# Design review: a nanobody on the helix-and-strand face of a GIY-YIG nuclease family protein

A lone tryptophan, set in a loop among charged helices, is the most distinctive residue of this site. The target is a bacterial GIY-YIG nuclease family protein, possibly one domain of it, and the binder is a nanobody. Both are numbered sequentially along the chains shown.

Target: MPQHEYFVYIMASSTGTLYVGVTSNLEKRVVEHQQGLIEGFTKKYGCNKLIYFEQTSDVRSALEREKQIKNWRREKKQNLLKTLNPQWKDLSLEW

Starting binder: QVQLQESGGGLVQAGGSLRLSCAASGNIDSDNMRGWYRQAPGKEREFVAAISSPGLTTYADSVKGRFTISRDNAKNTVYLQMNSLKPEDTAVYYCASNLWAYWGQGTQVTVSS

The predicted pose of the binder on its target:
Amino acid sequence: MPQHEYFVYIMASSTGTLYVGVTSNLEKRVVEHQQGLIEGFTKKYGCNKLIYFEQTSDVRSALEREKQIKNWRREKKQNLLKTLNPQWKDLSLEW
Amino acid sequence: QVQLQESGGGLVQAGGSLRLSCAASGNIDSDNMRGWYRQAPGKEREFVAAISSPGLTTYADSVKGRFTISRDNAKNTVYLQMNSLKPEDTAVYYCASNLWAYWGQGTQVTVSS
């Protein structure tokens, strides 16, 4: 298994509020969001569904991608999801 | 406007490899994903792989570990390296760009047993 992997991910609430993050341990970070262990936006808005992620071994690429996606208007984030996860399925349920 | 051209498809025996190419021309959005979908006869088009502008990737579960997407920004070209091919990989493979607003015409991949 690679020792250096990084994920840029999108969490969603039941009402469709979106949160973009980056982590080196996707499973742990998603569980922390779901358990309300991370103060701030995702806890405030209930963003506990993992609806998208991307992976790289290059931390600079991950940070650049997170910044890109965070700067997108909501509609552009939704367009990404239209073709890759149109039903907004919780991807953590497949773990 | 973007134009996409796939190449590299063909007939290969199970267990073999192919490398697909998708060359792009025109106004490519630098912060969007490029990707591959496939459609087998009688089935809906399904996602295969995607790569972002800085190089992050995502794959369908059915191809993880066997397929690798990559990009050559100097040539505006995206590749799909397909290893350990199975008959169920038989399909027309399409590339897409700019949040899937643009699609190529497709290239046939046939994997014989």

Every structure and every binding effect described here is computed from models, not measured at the bench.

The tryptophan is the target's Trp72. Binder Asp31, in CDR1, packs against it while forming a salt bridge with target Lys76 and a backbone hydrogen bond to Arg65. In CDR2, binder Leu56 fills a pocket lined by Val8, Glu54, Gln55, Thr56, Ser61, Ala62 and Arg65. In CDR3, binder Leu99 and Trp100 lie along the helix bearing Lys76, Leu80, Thr83 and Leu84. This starting design is the first running best.

## Round 1: D31K + P54N

Asp31 holds Lys76, Arg65 and Trp72 as described. Pro54, in CDR2, packs on target Ser61, Glu64 and Arg65, and its backbone hydrogen-bonds to Ser61. D31K + P54N yields a binder that, compared to the running best, is predicted to grip the target far less firmly. The start stays in place. The model gives no reliable placement for either new residue. A likely factor is charge: Lys31 would face Lys76 and Arg65 with the same sign.

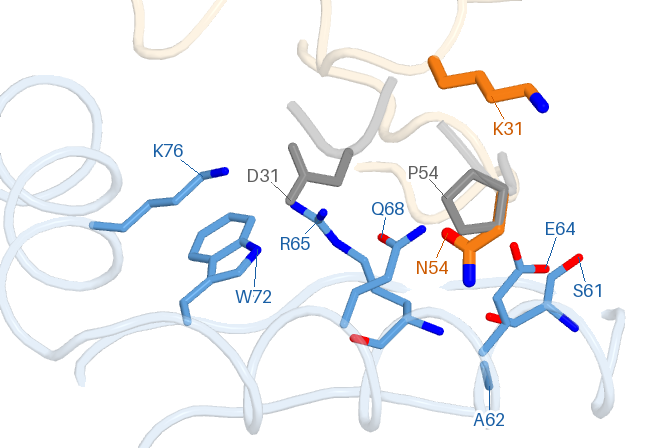
D31K and P54N laid onto the earlier pose, with old side chains gray, new ones orange and target residues, including Arg65, Trp72 and Lys76, blue. These views use one predicted model apiece and draw its polar contacts as dashes; the discussion ignores those that don't recur across predictions.

## Round 2: N32D + T58F

Asn32, in CDR1, has no steady target contact. Thr58, at the end of CDR2, only grazes target Tyr52 and Phe53. Binding verdict, N32D + T58F in the binder: much worsened, by prediction. The start is kept. Neither new side chain settles in a dependable position; the bulk of Phe58 may be too much for this spot.

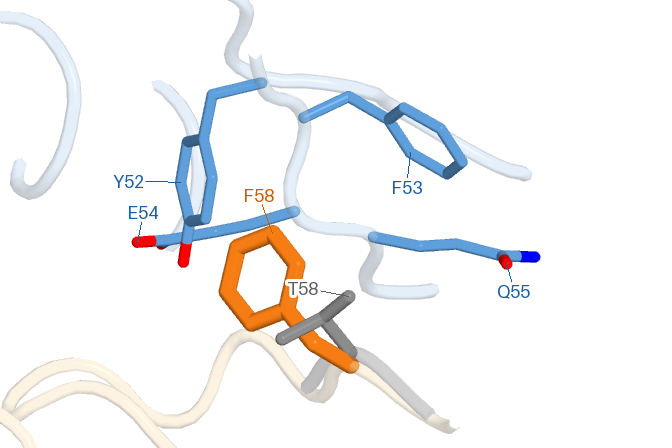
T58F laid onto the earlier pose, beside target Tyr52, Phe53, Glu54 and Gln55.

## Round 3: D29Y + T58Y

Asp29, in CDR1, forms a salt bridge with target Lys76, and Thr58 has its light contact with Tyr52 and Phe53. Grafting D29Y + T58Y onto the running best greatly loosens its predicted grip on the target, so the start remains. No new contacts can be read with confidence. The substitutions remove a negative charge near Lys76 and add a bulky ring at 58; either could contribute.

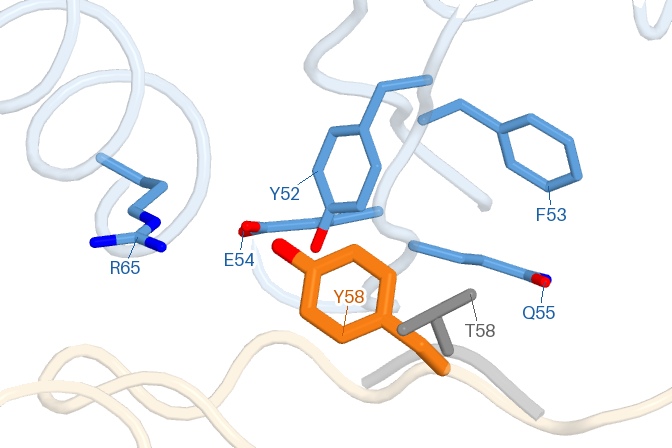
T58Y laid onto the earlier pose, with target Tyr52, Phe53, Glu54, Gln55 and Arg65.

## Round 4: D29A + P54Q

Asp29 again supplies the salt bridge to Lys76, and Pro54 the packing on Ser61, Glu64 and Arg65. Note re D29A + P54Q: it weakens predicted affinity for the target by a wide margin. The start carries on. The modelled interface is too uncertain to assign contacts to Ala29 or Gln54. Ala29 cannot pair with Lys76, which may be part of the cost.

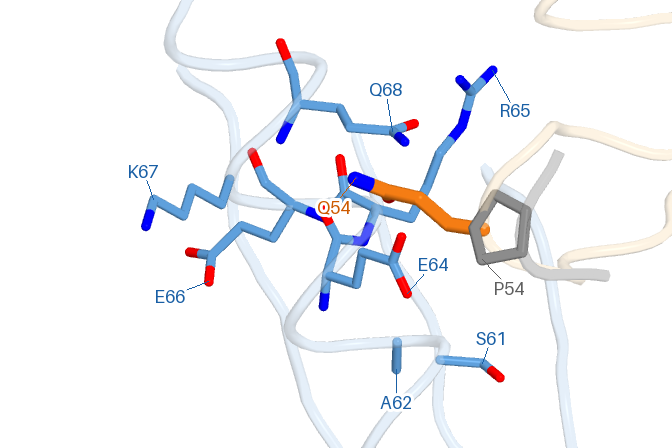
P54Q laid onto the earlier pose, near target Ser61, Glu64, Arg65 and Gln68.

## Round 5: N32H + L56I

Asn32 makes no steady contact, while Leu56 fills its broad pocket between strand and helix. N32H + L56I appears strongly detrimental to binding in the predictions, and the start is retained. Neither His32 nor Ile56 has a trustworthy placement. Isoleucine is as greasy as leucine and much the same size, so the contacts do not explain the result.

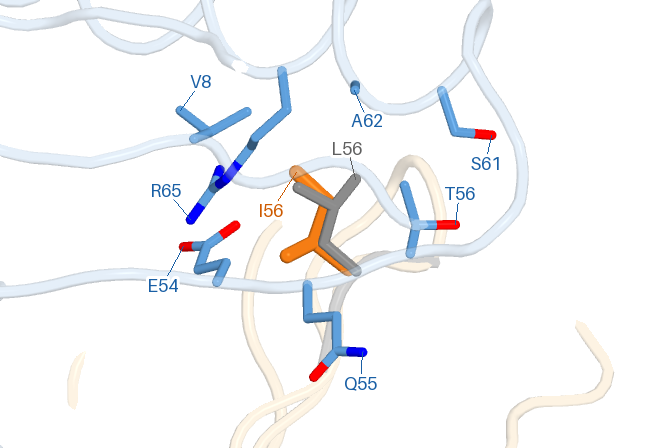
L56I laid onto the earlier pose, with target Val8, Glu54, Gln55, Thr56, Ser61, Ala62 and Arg65.

## Round 6: D31L + L99H

Asp31 bridges to Lys76 and packs on Trp72; Leu99 packs on target Lys76 and Leu80. D31L + L99H yields a binder that, compared to the running best, is expected to grip the target far less firmly. The start holds its place. The new contacts cannot be resolved, but Leu31 has no charge to offer Lys76, a plausible part of the loss.

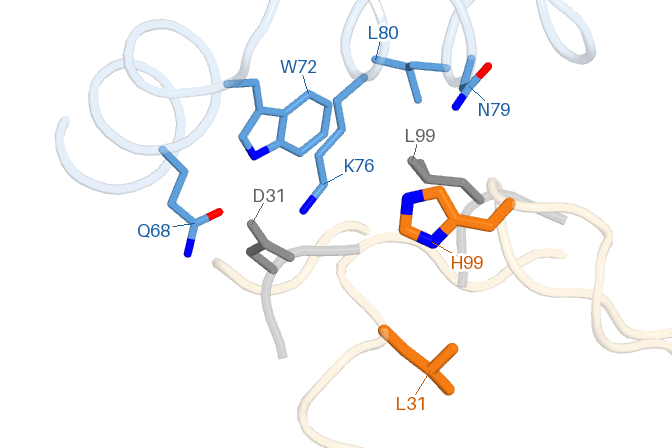
D31L and L99H laid onto the earlier pose, around target Gln68, Trp72, Lys76, Asn79 and Leu80.

## Round 7: D31L + L99F

The same two positions change, this time with phenylalanine replacing the leucine that touches Lys76 and Leu80. Binding verdict, D31L + L99F in the binder: again much worsened, as computed. The start is still the one to beat. No firm contacts emerge. The shared D31L, with its missing charge, is a reasonable suspect, but Phe99 is not cleared.

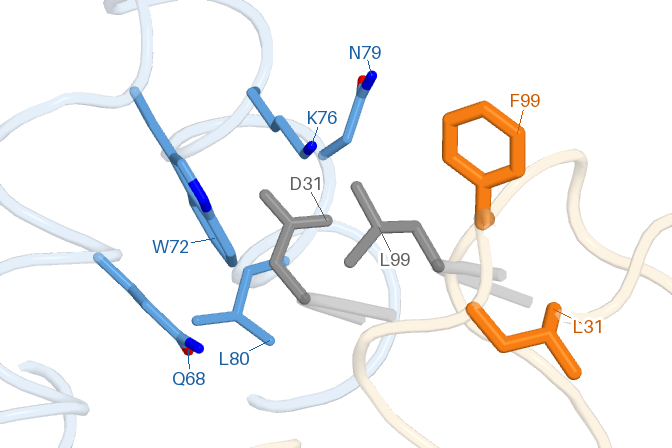
D31L and L99F laid onto the earlier pose, around target Gln68, Trp72, Lys76, Asn79 and Leu80.

## Round 8: D31K + L99P

Asp31 gives up its acid for a lysine, and Leu99, on Lys76 and Leu80, becomes proline. Grafting D31K + L99P onto the running best loosens its modelled grip on the target severely, and the start goes forward unchanged. Neither replacement is placed reliably. Repulsion between Lys31 and target Lys76 probably contributes.

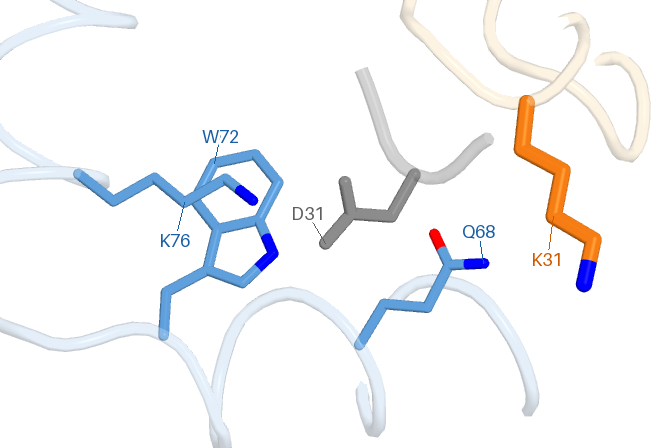
D31K laid onto the earlier pose, facing target Gln68, Trp72 and Lys76.

## Round 9: G55T + L56Y

Gly55 has no steady target contact; its neighbour Leu56 is the pocket-filling residue of CDR2. Note re G55T + L56Y: it weakens predicted affinity for the target heavily. The start survives. The model does not settle on contacts for Thr55 or Tyr56. Tyrosine is larger and more polar than leucine, perhaps a poor match for this pocket.

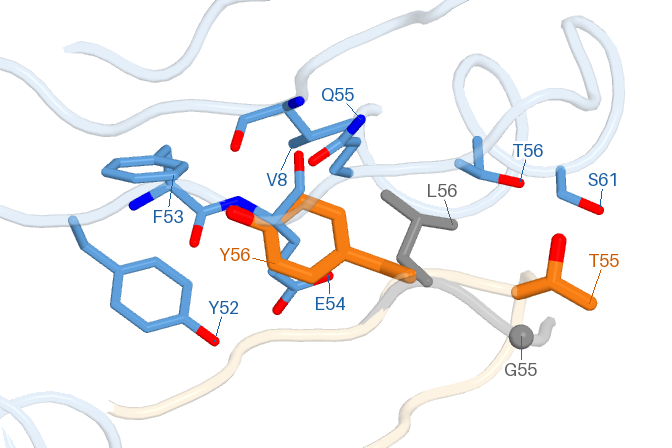
G55T and L56Y laid onto the earlier pose, near target Val8, Tyr52, Phe53, Gln55 and Ser61.

## Round 10: S52R + L56Y

Ser52, in CDR2, packs on target Arg65, and Leu56 sits in its pocket. S52R + L56Y appears highly detrimental to binding, on prediction, and the start is kept. The new side chains have no dependable positions. Arg52 would bring a positive charge towards Arg65, a likely source of strain alongside the larger Tyr56.

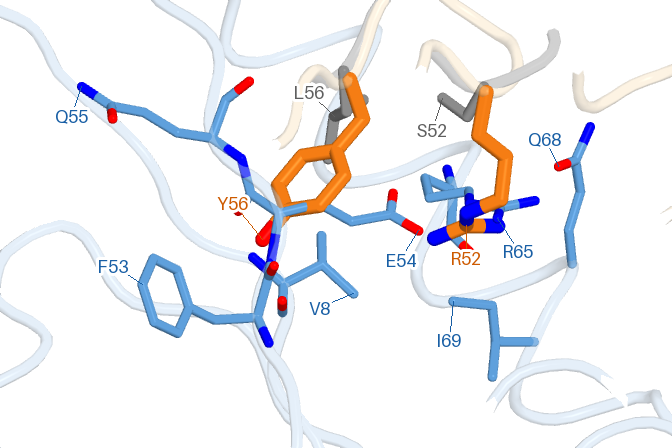
S52R and L56Y laid onto the earlier pose, with target Val8, Glu54, Gln55, Arg65 and Gln68.

## Round 11: S30T + P54Q

Ser30, in CDR1, has no steady contact; Pro54 packs on Ser61, Glu64 and Arg65. S30T + P54Q yields a binder that, compared to the running best, is predicted to grip the target far less firmly. The start stands. No contacts can be assigned to either newcomer. Swapping the compact, nonpolar proline for a longer polar chain may disturb the packing.

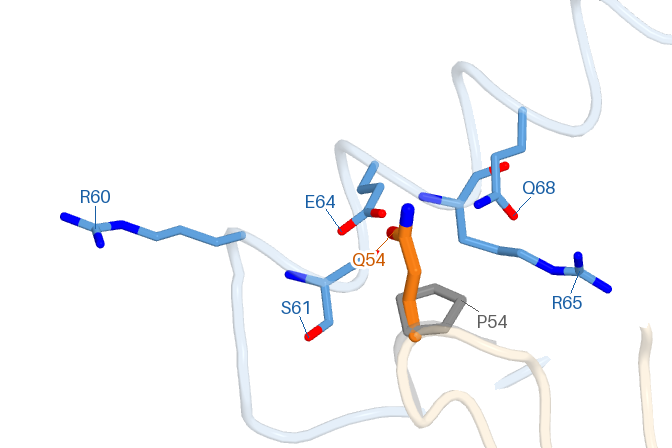
P54Q laid onto the earlier pose, near target Arg60, Ser61, Glu64, Arg65 and Gln68.

## Round 12: D29V + L56V

Asp29 pairs with Lys76, and Leu56 fills the Val8 to Arg65 pocket. Binding verdict, D29V + L56V in the binder: much worsened, again a prediction. The start remains the running best. The interface is not modelled clearly enough to list new contacts. Val56 is smaller and may underfill the pocket, while Val29 gives up a charge.

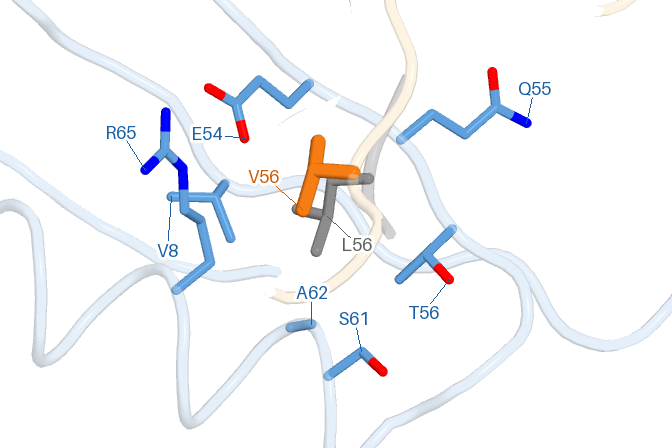
L56V laid onto the earlier pose, with target Val8, Glu54, Gln55, Thr56, Ser61, Ala62 and Arg65.

## Round 13: N32Y + S53Y

Asn32 has no steady partner; Ser53, in CDR2, hydrogen-bonds to target Gln68. Grafting N32Y + S53Y onto the running best loosens its computed grip on the target by a large amount. The start is carried on. Neither tyrosine finds a reliable position. Two bulky rings replacing small polar side chains may simply crowd the interface.

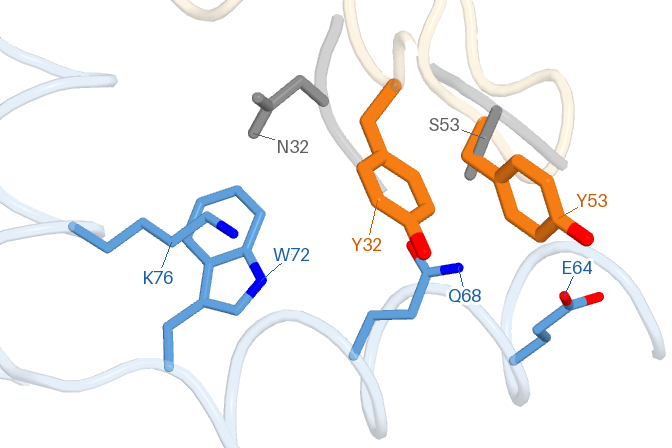
N32Y and S53Y laid onto the earlier pose, near target Glu64, Gln68, Trp72 and Lys76.

## Round 14: N32S + T58N

Asn32 still lacks a steady contact, and Thr58 only brushes Tyr52 and Phe53. Note re N32S + T58N: it improves predicted affinity for the target, and the pair becomes the new running best. The Asn58 side chain now hydrogen-bonds to the backbone of Phe53, while Ser32 makes slight contact with Arg65. Asp31 gains packing on Gln68, but Tyr37 loses its hydrogen bond to the Thr83 backbone. Asn58's polar amide probably helps, though the pair was not separated.

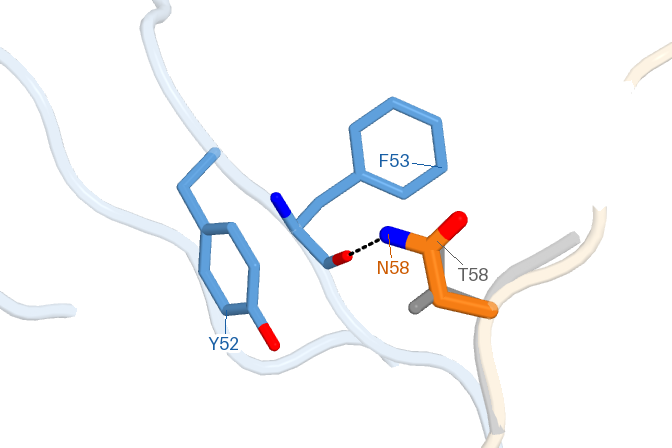
T58N beside target Tyr52 and Phe53.

## Round 15: M33L + L99Y

In the new running best, Met33 of CDR1 packs on target Glu54, and Leu99 on Lys76, Asn79 and Leu80. M33L + L99Y appears beneficial to binding, as predicted, and is carried forward. Leu33 now packs on Leu80 and Leu84; Tyr99 packs on Asn79, Leu80 and Thr83. Tyr37 regains its Thr83 backbone bond, Ser52 hydrogen-bonds to Glu54, and Asp31 packs on Lys76. In exchange, Asp29 loses its salt bridge with Lys76, and Asp31 its contact with Gln68 and hydrogen bond to Trp72. Greasy Leu33 against two target leucines is a plausible gain, not an isolated one.

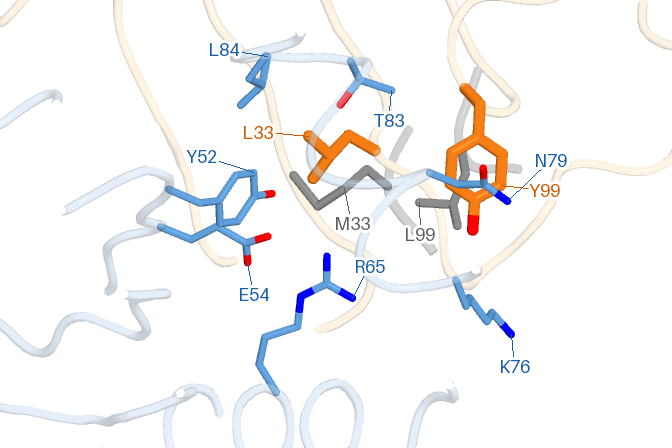
M33L and L99Y among target Glu54, Arg65, Lys76, Asn79, Thr83 and Leu84.

## Round 16: D29S + P54Q

Asp29 no longer has a steady target contact, while Pro54 keeps its packing and backbone bond at Ser61. D29S + P54Q yields a binder that, compared to the running best, is modelled to grip the target far less firmly. The round 15 design stays. No new contacts are dependable. With Asp29 already idle, the loss of Pro54's nonpolar packing is the likelier problem, though this is not proven.

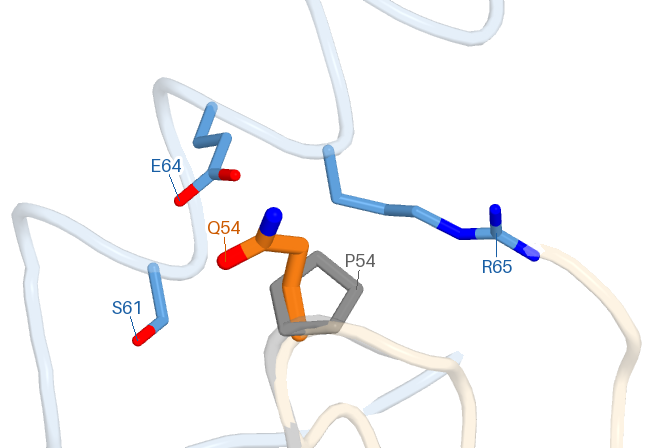
P54Q laid onto the earlier pose, with target Ser61, Glu64 and Arg65.

## Round 17: L33Y + Y99L

Leu33 packs on Leu80 and Leu84, and Tyr99 on Asn79, Leu80 and Thr83; this substitution exchanges the two residue types. Binding verdict, L33Y + Y99L in the binder: much worsened, by prediction. The round 15 design holds. Neither side chain is placed reliably. Since Leu99 served in earlier running bests, the larger, more polar Tyr33 draws more suspicion.

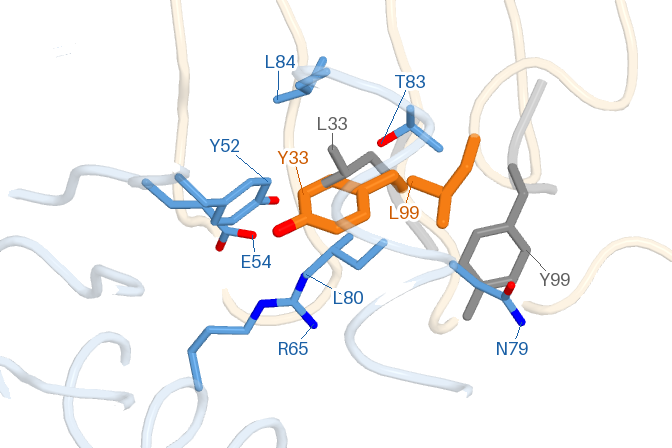
L33Y and Y99L laid onto the earlier pose, near target Glu54, Asn79, Leu80, Thr83 and Leu84.

## Round 18: N58D + Y99N

Asn58 hydrogen-bonds to the Phe53 backbone and packs on Leu84; Tyr99 covers Asn79, Leu80 and Thr83. Grafting N58D + Y99N onto the running best loosens its predicted grip on the target markedly, leaving the round 15 design in front. No contacts can be trusted for the replacements. Asn99 lacks the ring that covered the helix, and Asp58 adds a charge; the two effects cannot be separated.

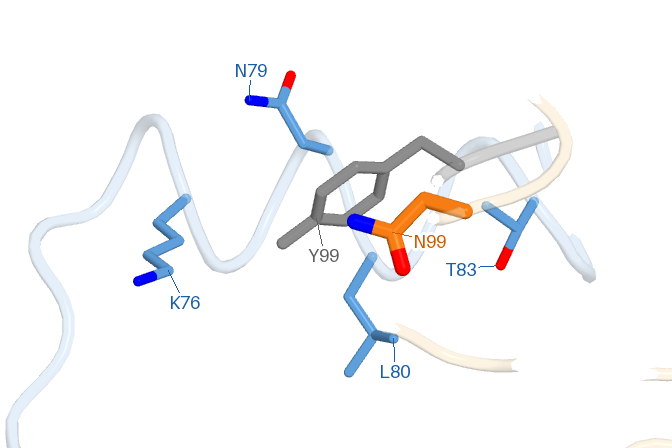
Y99N laid onto the earlier pose, with target Lys76, Asn79, Leu80 and Thr83.

## The overall best: N32S + M33L + T58N + L99Y

The best design is the round 15 binder, predicted to be far better than the start.

Final binder: QVQLQESGGGLVQAGGSLRLSCAASGNIDSDSLRGWYRQAPGKEREFVAAISSPGLTNYADSVKGRFTISRDNAKNTVYLQMNSLKPEDTAVYYCASNYWAYWGQGTQVTVSS

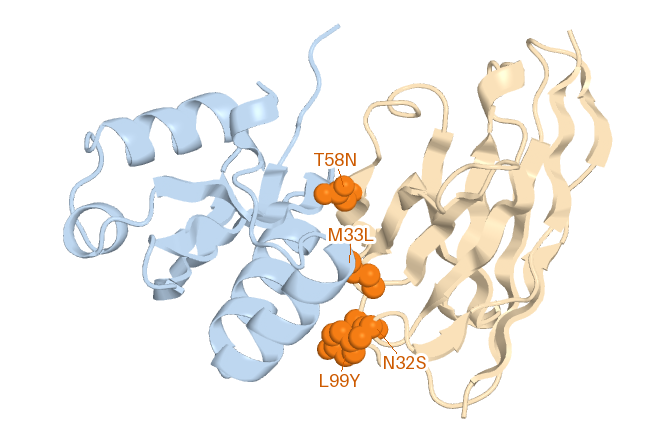
The whole final complex, target pale blue and binder pale orange, with the side chains that differ from the start as orange spheres.

## What this target wants from a binder

The predictions favor an acid at binder position 31, where Asp31 meets Lys76, Arg65 and Trp72; lysine and leucine there always accompany large losses. Position 29 is less clear, because its salt bridge disappears in the best design.

In CDR2, they favor keeping Pro54 on Ser61, Glu64 and Arg65, and Leu56 in its pocket; every replacement tried at either comes with a large loss. Position 58 favors a modest, neutral polar side chain such as asparagine, which reaches the Phe53 backbone. Phenylalanine, tyrosine and aspartate all fare badly there, in pairs.

Against the Leu80 and Leu84 helix, the favored pair is leucine at 33 and tyrosine at 99. Avoid positive charge facing Lys76 and Arg65, and bulk at position 58. Because every round changes two residues, these remain leanings; testing single substitutions would show which partner matters.